The target is a PRD domain-containing protein from Leuconostoc mesenteroides.

Target sequence: MTQLIESALTLIRHDLLPDIDSSNLNYQRLIVHLRFFVDRLLDESHIQKGENSFDNVMSQHLSESLQKRYTSSYQCAQRVINYFEKQTKQKTGVNEQVYLTMHLQRIVDSSI

Starting nanobody, numbered sequentially along the chain: EVQLVESGGGLVQAGGSLRLSCVASGIGVSADFMAWYRQPPGNERDWVATILGDLLFYADSVKGRFTVSRDNAKNTLYLQMNSLEPEDTATYYCWDFMDQIWGQGTLVTVSS

The predicted pose of the binder on its target:
């Protein structure tokens, strides 16, 4: 649990946000999001992959647009998700790519 | 702690216009990653529009009539609704992707 979060934060600092620290409110929000994300992955009985199937189509369209517009944040999010999927042997819902990309991009935007 | 408050709803004649506002309050909020949904009386909630940073998306039923904008200084998301039709009658909600929360809703009634 804690090791997954720390490894994800290490990936994020290396890939995208080398100077981020705990005084940044958006960094705190990212950590909270990652904890909820890992909790969803480890508790298969509570995993709701987008919970509604019509939102999955919307989320795929949003994900493709984010990849084009916010490429660095999207790629970083994808690497974190791939790491989590490998470690937990669970698949993530499409919405998680969108949510994590947006959390990362807000930090990027606040840092510039 | 984060709250979304919609306003600007009311009764309007077909062909009229309204501007809805969604004010985000709380620590570290912004209007960068938000959406508008609506729930017609007795029906399920329908997606209306989404803003993800600079990216804008609209449901086909509102394309060309509705416009999303934001004022980041006020943490406010807007929905400009033009050429209103009776089928636009609904309670309109804003959604924040970052905190995954809904506002309270504002009722729009379009009379023929």
């Amino acid at each position: 649990m804690t090791q997954l979060i720390e490894s994800a934060l290490t990936l994020i600092r290396h890939d995208l946000l080398p100077d981020i620290d705990s005084s940044n409110l958006n960094y705190q929000r990212l950590i909270v999001h990652l904890r909820f994300f890992v909790d969803r992955l480890l508790d298969e009985s509570h995993i709701q992959k987008g919970e509604n199937s019509f939102d999955n189509v919307m989320s795929q369209h949003l994900s493709e647009s984010l990849q084009k517009r916010y490429t660095s944040s999207y790629q970083c999010a994808q690497r974190v998700i791939n790491y989590f999927e490998k470690q937990t042997k669970q698949k993530t819902g499409v919405n998680e790519q969108v949510y994590l990309t947006m959390h990362l991009q807000r930090i990027v935007d606040s840092s510039i | 702690e984060v709250q979304l408050v919609e306003s600007g709803g009311g009764l309007v004649q077909a062909g009229g216009s309204l501007r809805l506002s969604c004010v985000a309050s709380g620590i570290g909020v912004s209007a960068d990653f938000m959406a508008w949904y609506r729930q017609p009386p007795g029906n399920e909630r329908d997606w209306v529009a989404t803003i993800l940073g600079d990216l804008l998306f609209y449901a086909d039923s509102v394309k060309g009539r509705f416009t999303v904008s934001r004022d980041n200084a006020k943490n406010t998301l807007y929905l400009q609704m033009n050429s209103l039709e009776p089928e636009d009658t609904a309670t309109y909600y804003c959604w924040d992707f970052m905190d995954q929360i809904w506002g309270q809703g504002t009722l729009v009634t379009v009379s023929s």

Every structure and effect described here comes from computer prediction, not from measurement.

Q: Round 1 makes the mutation D96Y in the binder's CDR3. What happens?

A: The design ranks far better and becomes the current lead. Neither side chain holds a steady contact with the target, so the benefit may be indirect, perhaps a better-seated loop. Binder W47, T50 and W95 gain packing against target H61, M58 and F54, respectively. Binder L55 leaves target S65, and binder M98 loses a backbone hydrogen bond to target H103.

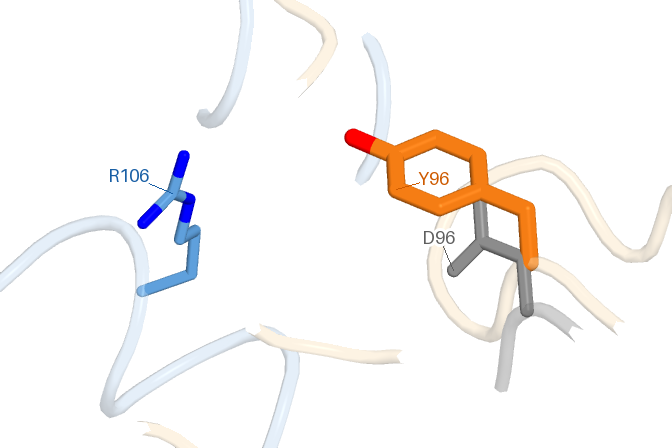
D96Y near target R106, with the old side chain gray, the new one orange and target residues blue. Throughout, dashed lines are the polar contacts of just the one model drawn; the text goes by what most predictions agree on, which may be fewer bonds.

Q: What does F97Y, next door in CDR3, do in round 2?

A: Predicted affinity falls sharply. Tyrosine keeps phenylalanine's packing against target Y99 and M102 and adds a hydrogen bond to the backbone of that Y99, but binder W95 loses target F54. Accommodating the hydroxyl may disturb the neighboring fit more than the new bond repays.

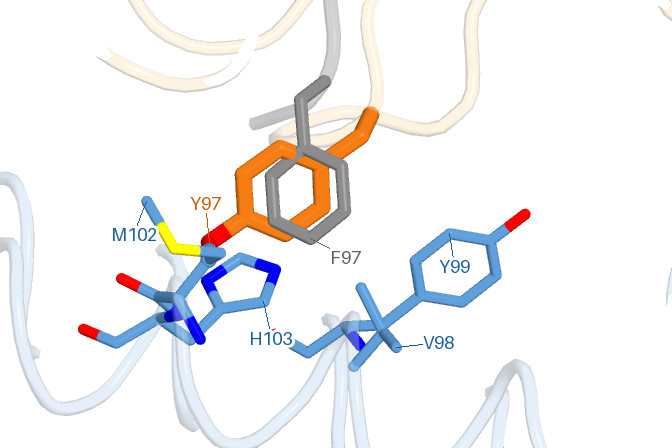
F97Y with target V98, Y99, M102 and H103.

Q: How does F57Q in CDR2 fare in round 3?

A: It ranks about the same, and the lead is unchanged. Phenylalanine rests on target L62 and S65, while glutamine keeps the first contact and turns the second into a hydrogen bond. Binder L52 and D54 gain backbone hydrogen bonds to target Y70, and binder T50 reaches target L62. These gains may offset the loss of the ring.

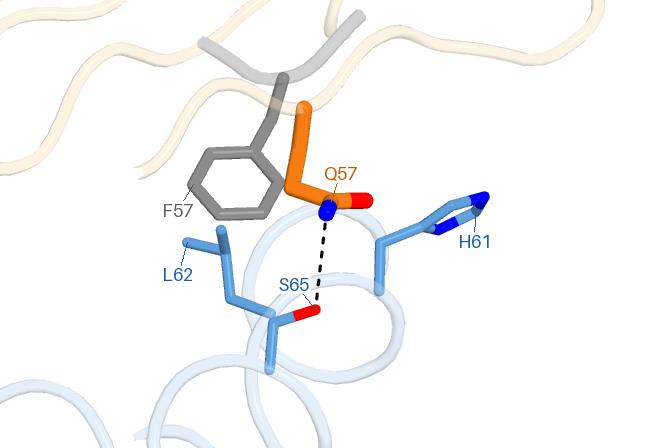
F57Q with target H61, L62 and S65.

Q: Round 4 tries T50Y, also in CDR2. What is the result?

A: The variant ranks far worse. Threonine sits against target M58, whereas with tyrosine the model cannot place the binder reliably. A likely explanation is that the large ring has no room here.

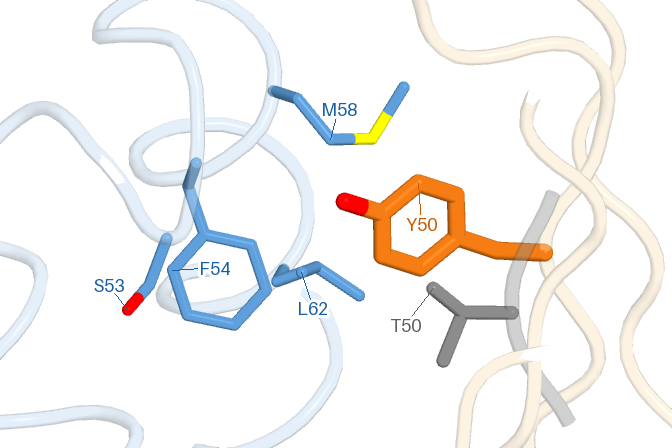
T50Y with target S53, F54, M58 and L62.

Q: What comes of F33I in CDR1 in round 5?

A: Predicted affinity drops steeply. Phenylalanine lies against target M102 and R106, but isoleucine reaches only M102. Binder I27 and S30 lose their hydrogen bonds to target R29 and R106, and binder M98 trades target M102 for R29. The disturbance seems to spread well beyond the mutated residue.

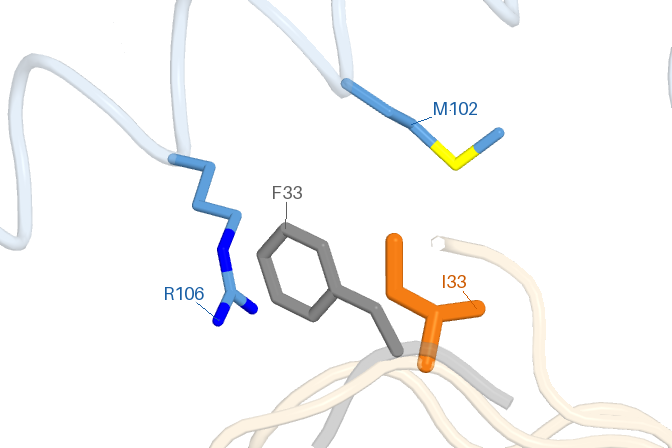
F33I with target M102 and R106.

Q: And A35L, at the end of CDR1, in round 6?

A: It ranks much worse. The alanine has no lasting contact with the target, yet the leucine variant has no dependable binding pose. Contacts do not explain this, though leucine may crowd the binder's own side chains.

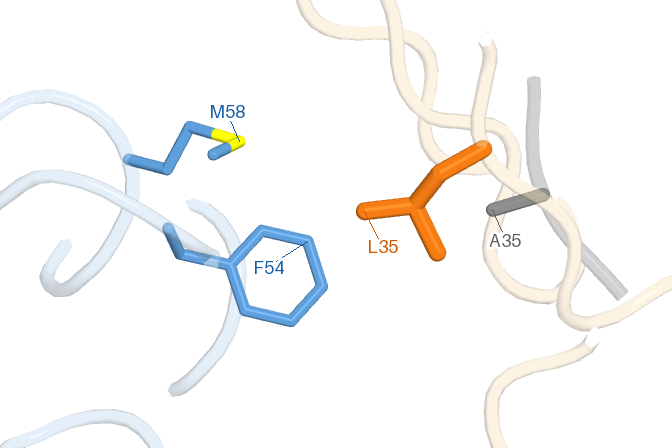
A35L with target F54 and M58.

Q: Round 7 returns to binder position 33 with F33N. What follows?

A: The ranking holds steady, and the lead keeps its phenylalanine. Asparagine only grazes target M102 and R106, so the ring's packing appears dispensable. Isoleucine's trouble may therefore lie in its branching close to the backbone.

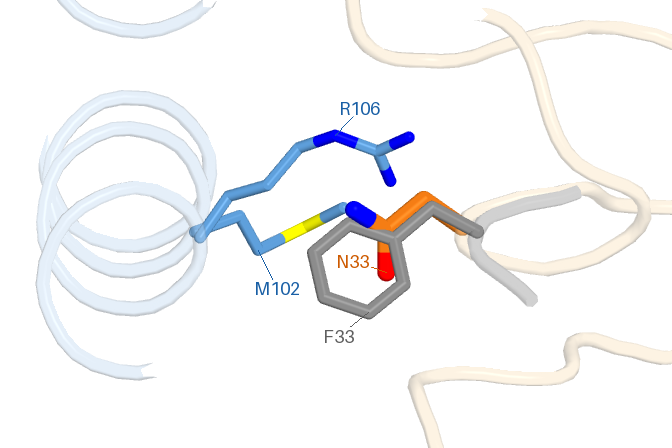
F33N with target M102 and R106.

Q: What is the effect of Q100R in CDR3 in round 8?

A: Predicted affinity rises, and this design becomes the current lead. Arginine packs against target Y99 as glutamine does, but also brings a positive charge near target R40, and binder T50 loses target M58. The contacts do not readily explain the gain. Arginine's long side chain may simply suit the aromatic ring enough to outweigh the repulsion.

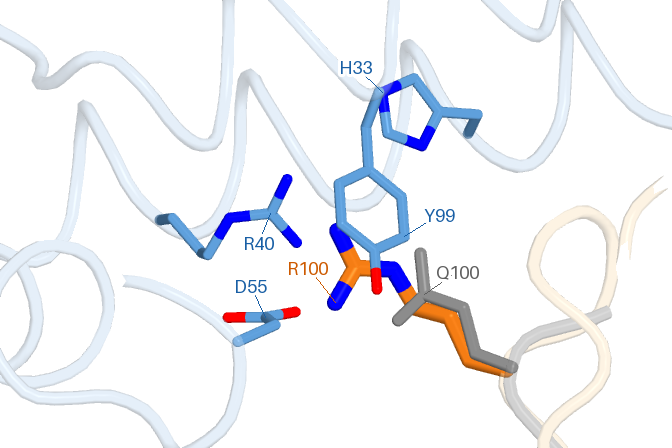
Q100R with target H33, R40, D55 and Y99.

Q: Round 9 applies F33I to this new lead. How does it rank?

A: Far worse again. Isoleucine touches target L62 and M102 but gives up R106. Binder I27 loses target L25 and R29, and binder S30 loses its hydrogen bond to target R106. Extra packing from binder T50 onto target M58 and L62 apparently cannot make up for a loosened CDR1.

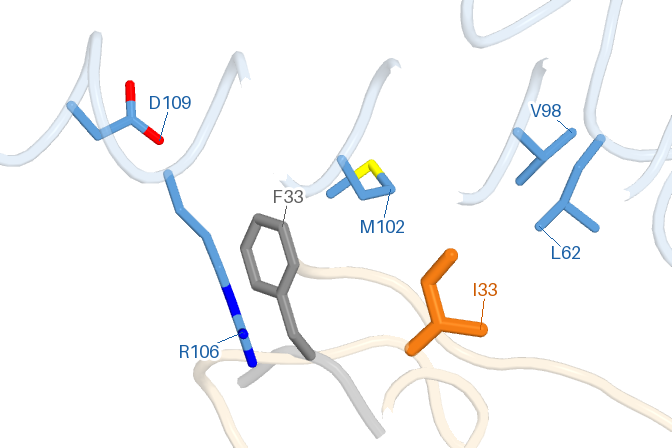
F33I with target L62, V98, M102, R106 and D109.

Q: What about F33Q in round 10?

A: Predicted affinity is essentially unchanged, and the mutation is not kept. Glutamine stays against target R106 while letting go of M102. As with asparagine, a polar side chain appears acceptable here, and the other CDR1 contacts survive.

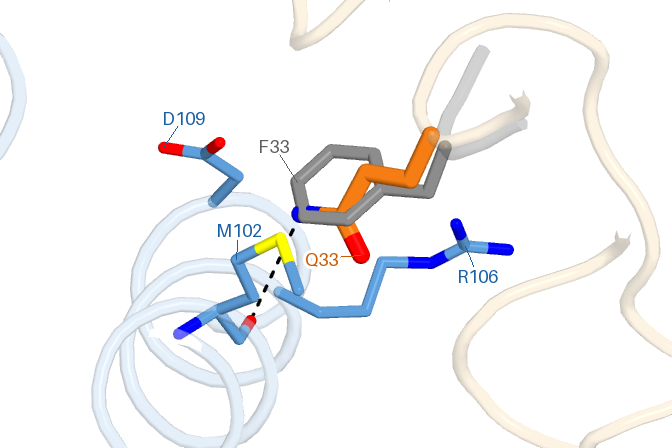
F33Q with target M102, R106 and D109.

Q: Round 11 combines F33Y+F97H, in CDR1 and CDR3. What happens?

A: The pair ranks far worse. In the lead, binder F33 covers target M102 and R106, and binder F97 covers target M58, Y99 and M102. With both rings made more polar, no trustworthy pose emerges. Neither mutation can be blamed separately.

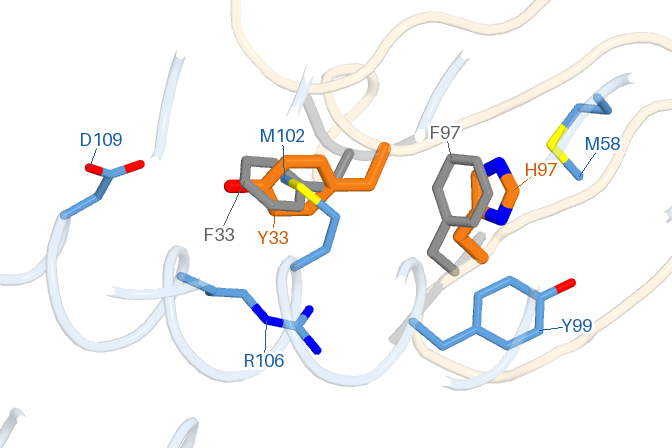
F33Y+F97H with target M58, Y99, M102, R106 and D109.

Q: How does L52P+F97Y, in CDR2 and CDR3, do in round 12?

A: Predicted affinity falls a long way. Leucine spans target L62, L66 and M102, while proline retains only M102. The new tyrosine keeps target Y99 but swaps M58 and M102 for target H33, and binder I27 and S30 lose their contacts. F97Y already fares badly alone, so the proline's share is unclear.

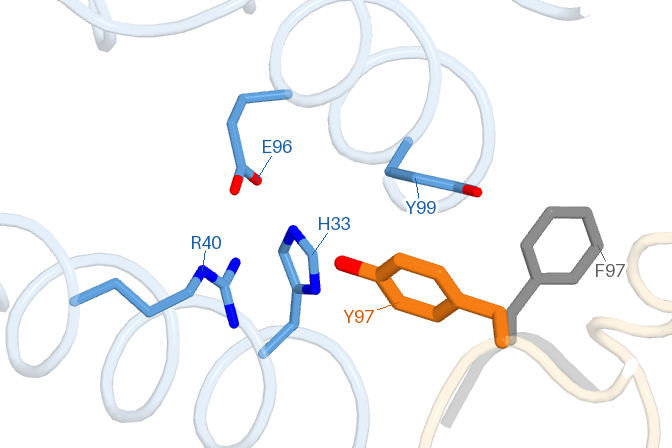
F97Y with target H33, R40, E96 and Y99, the old binder laid onto the new pose.

Q: Round 13 puts S30W into CDR1. What does that do?

A: The design ranks far worse. Serine hydrogen-bonds to target R106, whereas tryptophan finds no stable partner and the binder shifts. Binder I27 leaves target L25 and R29, and binder F33 moves from target R106 to L62. The site seems suited to a compact hydrogen-bonding residue.

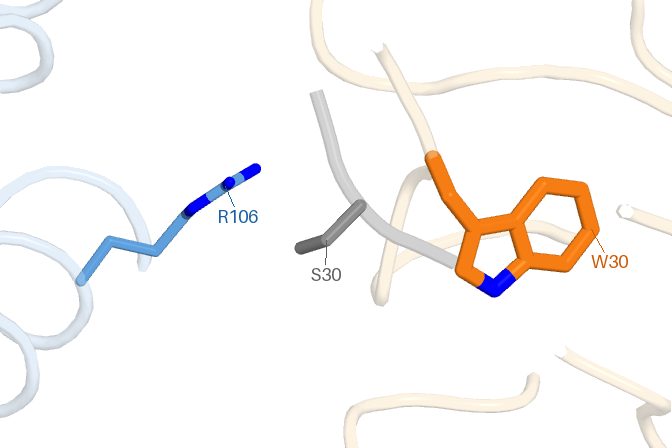
S30W with target R106.

Q: What is the outcome of F33N+D99N, in CDR1 and CDR3, in round 14?

A: Predicted affinity drops sharply, and the binder's placement becomes uncertain. Binder D99 packs against target R29 and forms a salt bridge with it, which neutral asparagine cannot do. Since F33N alone is tolerated on an earlier lead, the lost charge is the likelier cause, though this round does not isolate it.

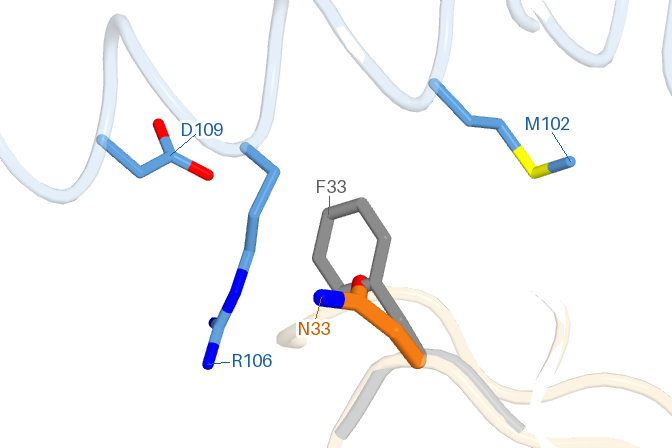
F33N with target M102, R106 and D109, the variant laid onto the earlier design's pose.

Q: And D99G by itself in round 15?

A: This ranks far worse, with no reliable pose. Glycine removes the side chain that meets target R29 and may also make CDR3 more flexible. Both replacements tried here lack a negative charge, which suggests that the salt bridge is an anchor.

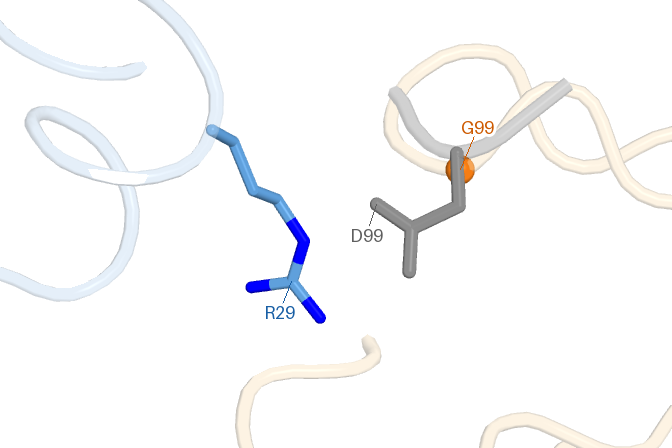
D99G with target R29, the variant laid onto the earlier design's pose.

Q: Round 16 tests F97V in CDR3. How does it compare?

A: It ranks worse, though the drop is less severe than with tyrosine. Valine keeps target Y99 and M102 but not M58. Binder S30 and D32 lose polar links to target R106, and binder I27 leaves target L25. Binder T50 picks up target M58 and binder R100 forms a salt bridge with target D55, yet phenylalanine still seems to fill this site best.

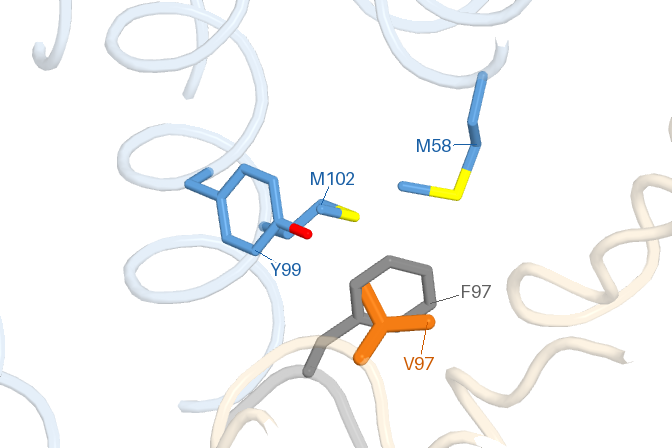
F97V with target M58, Y99 and M102.

Q: What does S30N+F33N, both in CDR1, bring in round 17?

A: Predicted affinity rises, making this the current lead. Binder N30 preserves serine's hydrogen bond to target R106, and binder N33 replaces the ring's packing with another hydrogen bond to that arginine. Binder D32 loses its salt bridge to it, and binder Y37 leaves target D55. Two amide oxygens plausibly suit arginine's hydrogen-bond donors, but S30N is untested alone, so the credit belongs to the pair.

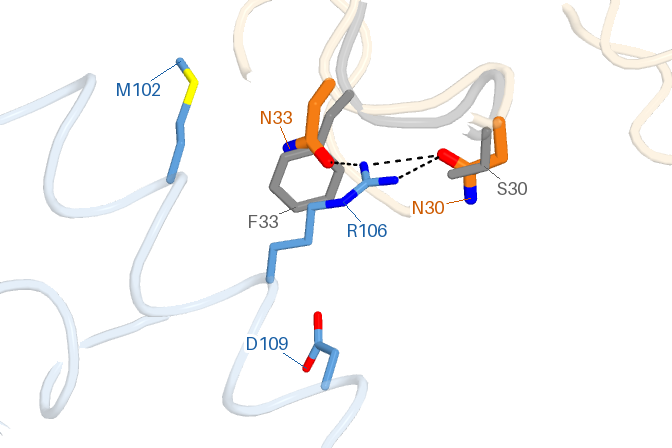
S30N+F33N with target M102, R106 and D109.

Q: Round 18 makes the swap L55I in CDR2. What results?

A: The variant ranks far worse. Leucine lies against target R69 and Y70, while isoleucine holds no steady contact, although binder F57 gains target H61. The two side chains are equally large and similarly hydrophobic, so the position of the branch probably matters.

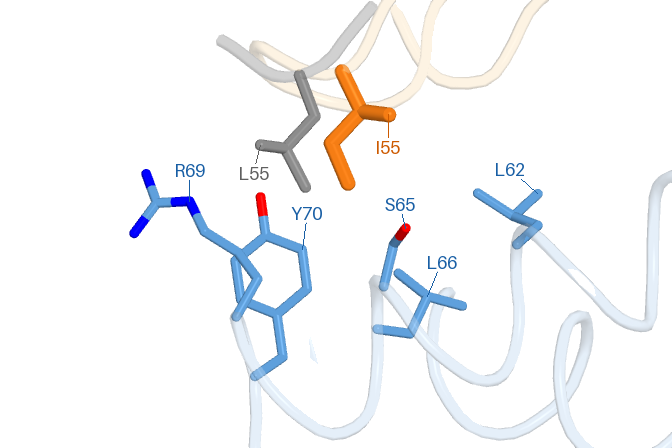
L55I with target L62, S65, L66, R69 and Y70.

Q: How does D32V+M98Q, in CDR1 and CDR3, fare in round 19?

A: Predicted affinity falls steeply, and the model settles on no convincing pose. In the lead, binder D32 only brushes target R106, while binder M98 packs against target M102, H103 and R106. Making that well-packed position polar may be costly, but valine could also distort CDR1, and the two effects cannot be separated.

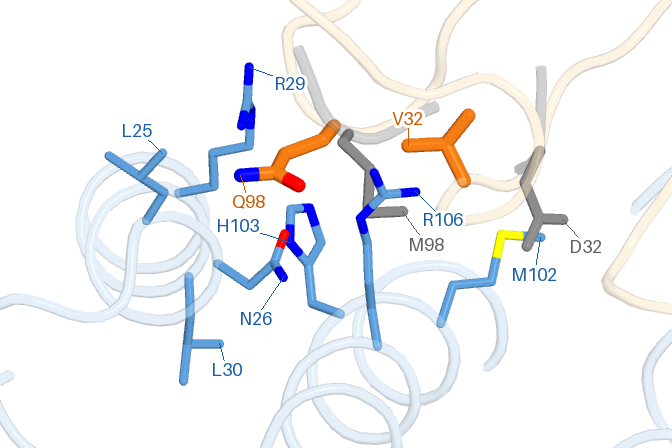
D32V+M98Q with target L25, N26, R29, L30, M102, H103 and R106, the variant laid onto the earlier design's pose.

Q: Which design is best overall?

A: The lead from round 17, carrying S30N+F33N+D96Y+Q100R. It ranks far better than the start, and its interface is predicted with confidence. In this model, binder Y96 also hydrogen-bonds to target R106.

Final sequence: EVQLVESGGGLVQAGGSLRLSCVASGIGVNADNMAWYRQPPGNERDWVATILGDLLFYADSVKGRFTVSRDNAKNTLYLQMNSLEPEDTATYYCWYFMDRIWGQGTLVTVSS

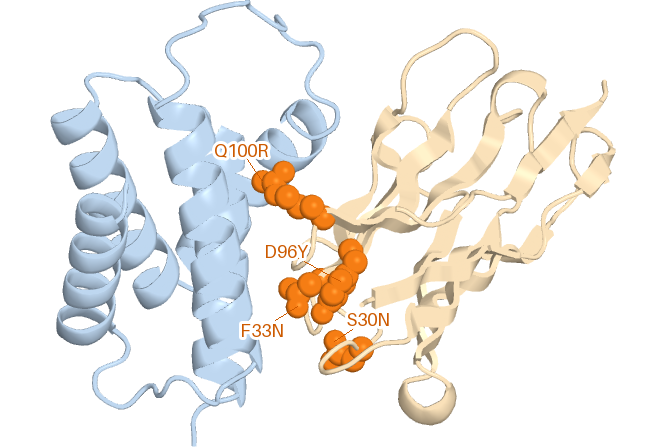
The final complex, with the target pale blue, the binder pale orange and the side chains that differ from the start as orange spheres.

Q: What does this target want from a binder?

A: The predictions favor polar partners for two target arginines. Target R29 pairs with an acidic side chain at binder 99 and the backbone of binder I27 and G28. Target R106 suits compact hydrogen-bonding residues, here binder N30 and N33, joined by Y96.

They also favor closely fitted hydrophobic packing: binder F97 on target M58, Y99 and M102, and binder L55 on target R69 and Y70. Binder M98, L52, W47 and W95 add to the modelled packing, and D54 forms a salt bridge with target R69, though none of these is tested alone. Arginine is preferred to glutamine at binder 100, beside target Y99, while binder 57 accepts phenylalanine or glutamine.

In the binder, the predictions argue against added bulk at 30, 35 and 50, isoleucine at 33 or 55, tyrosine or valine at 97, and loss of the charge at 99.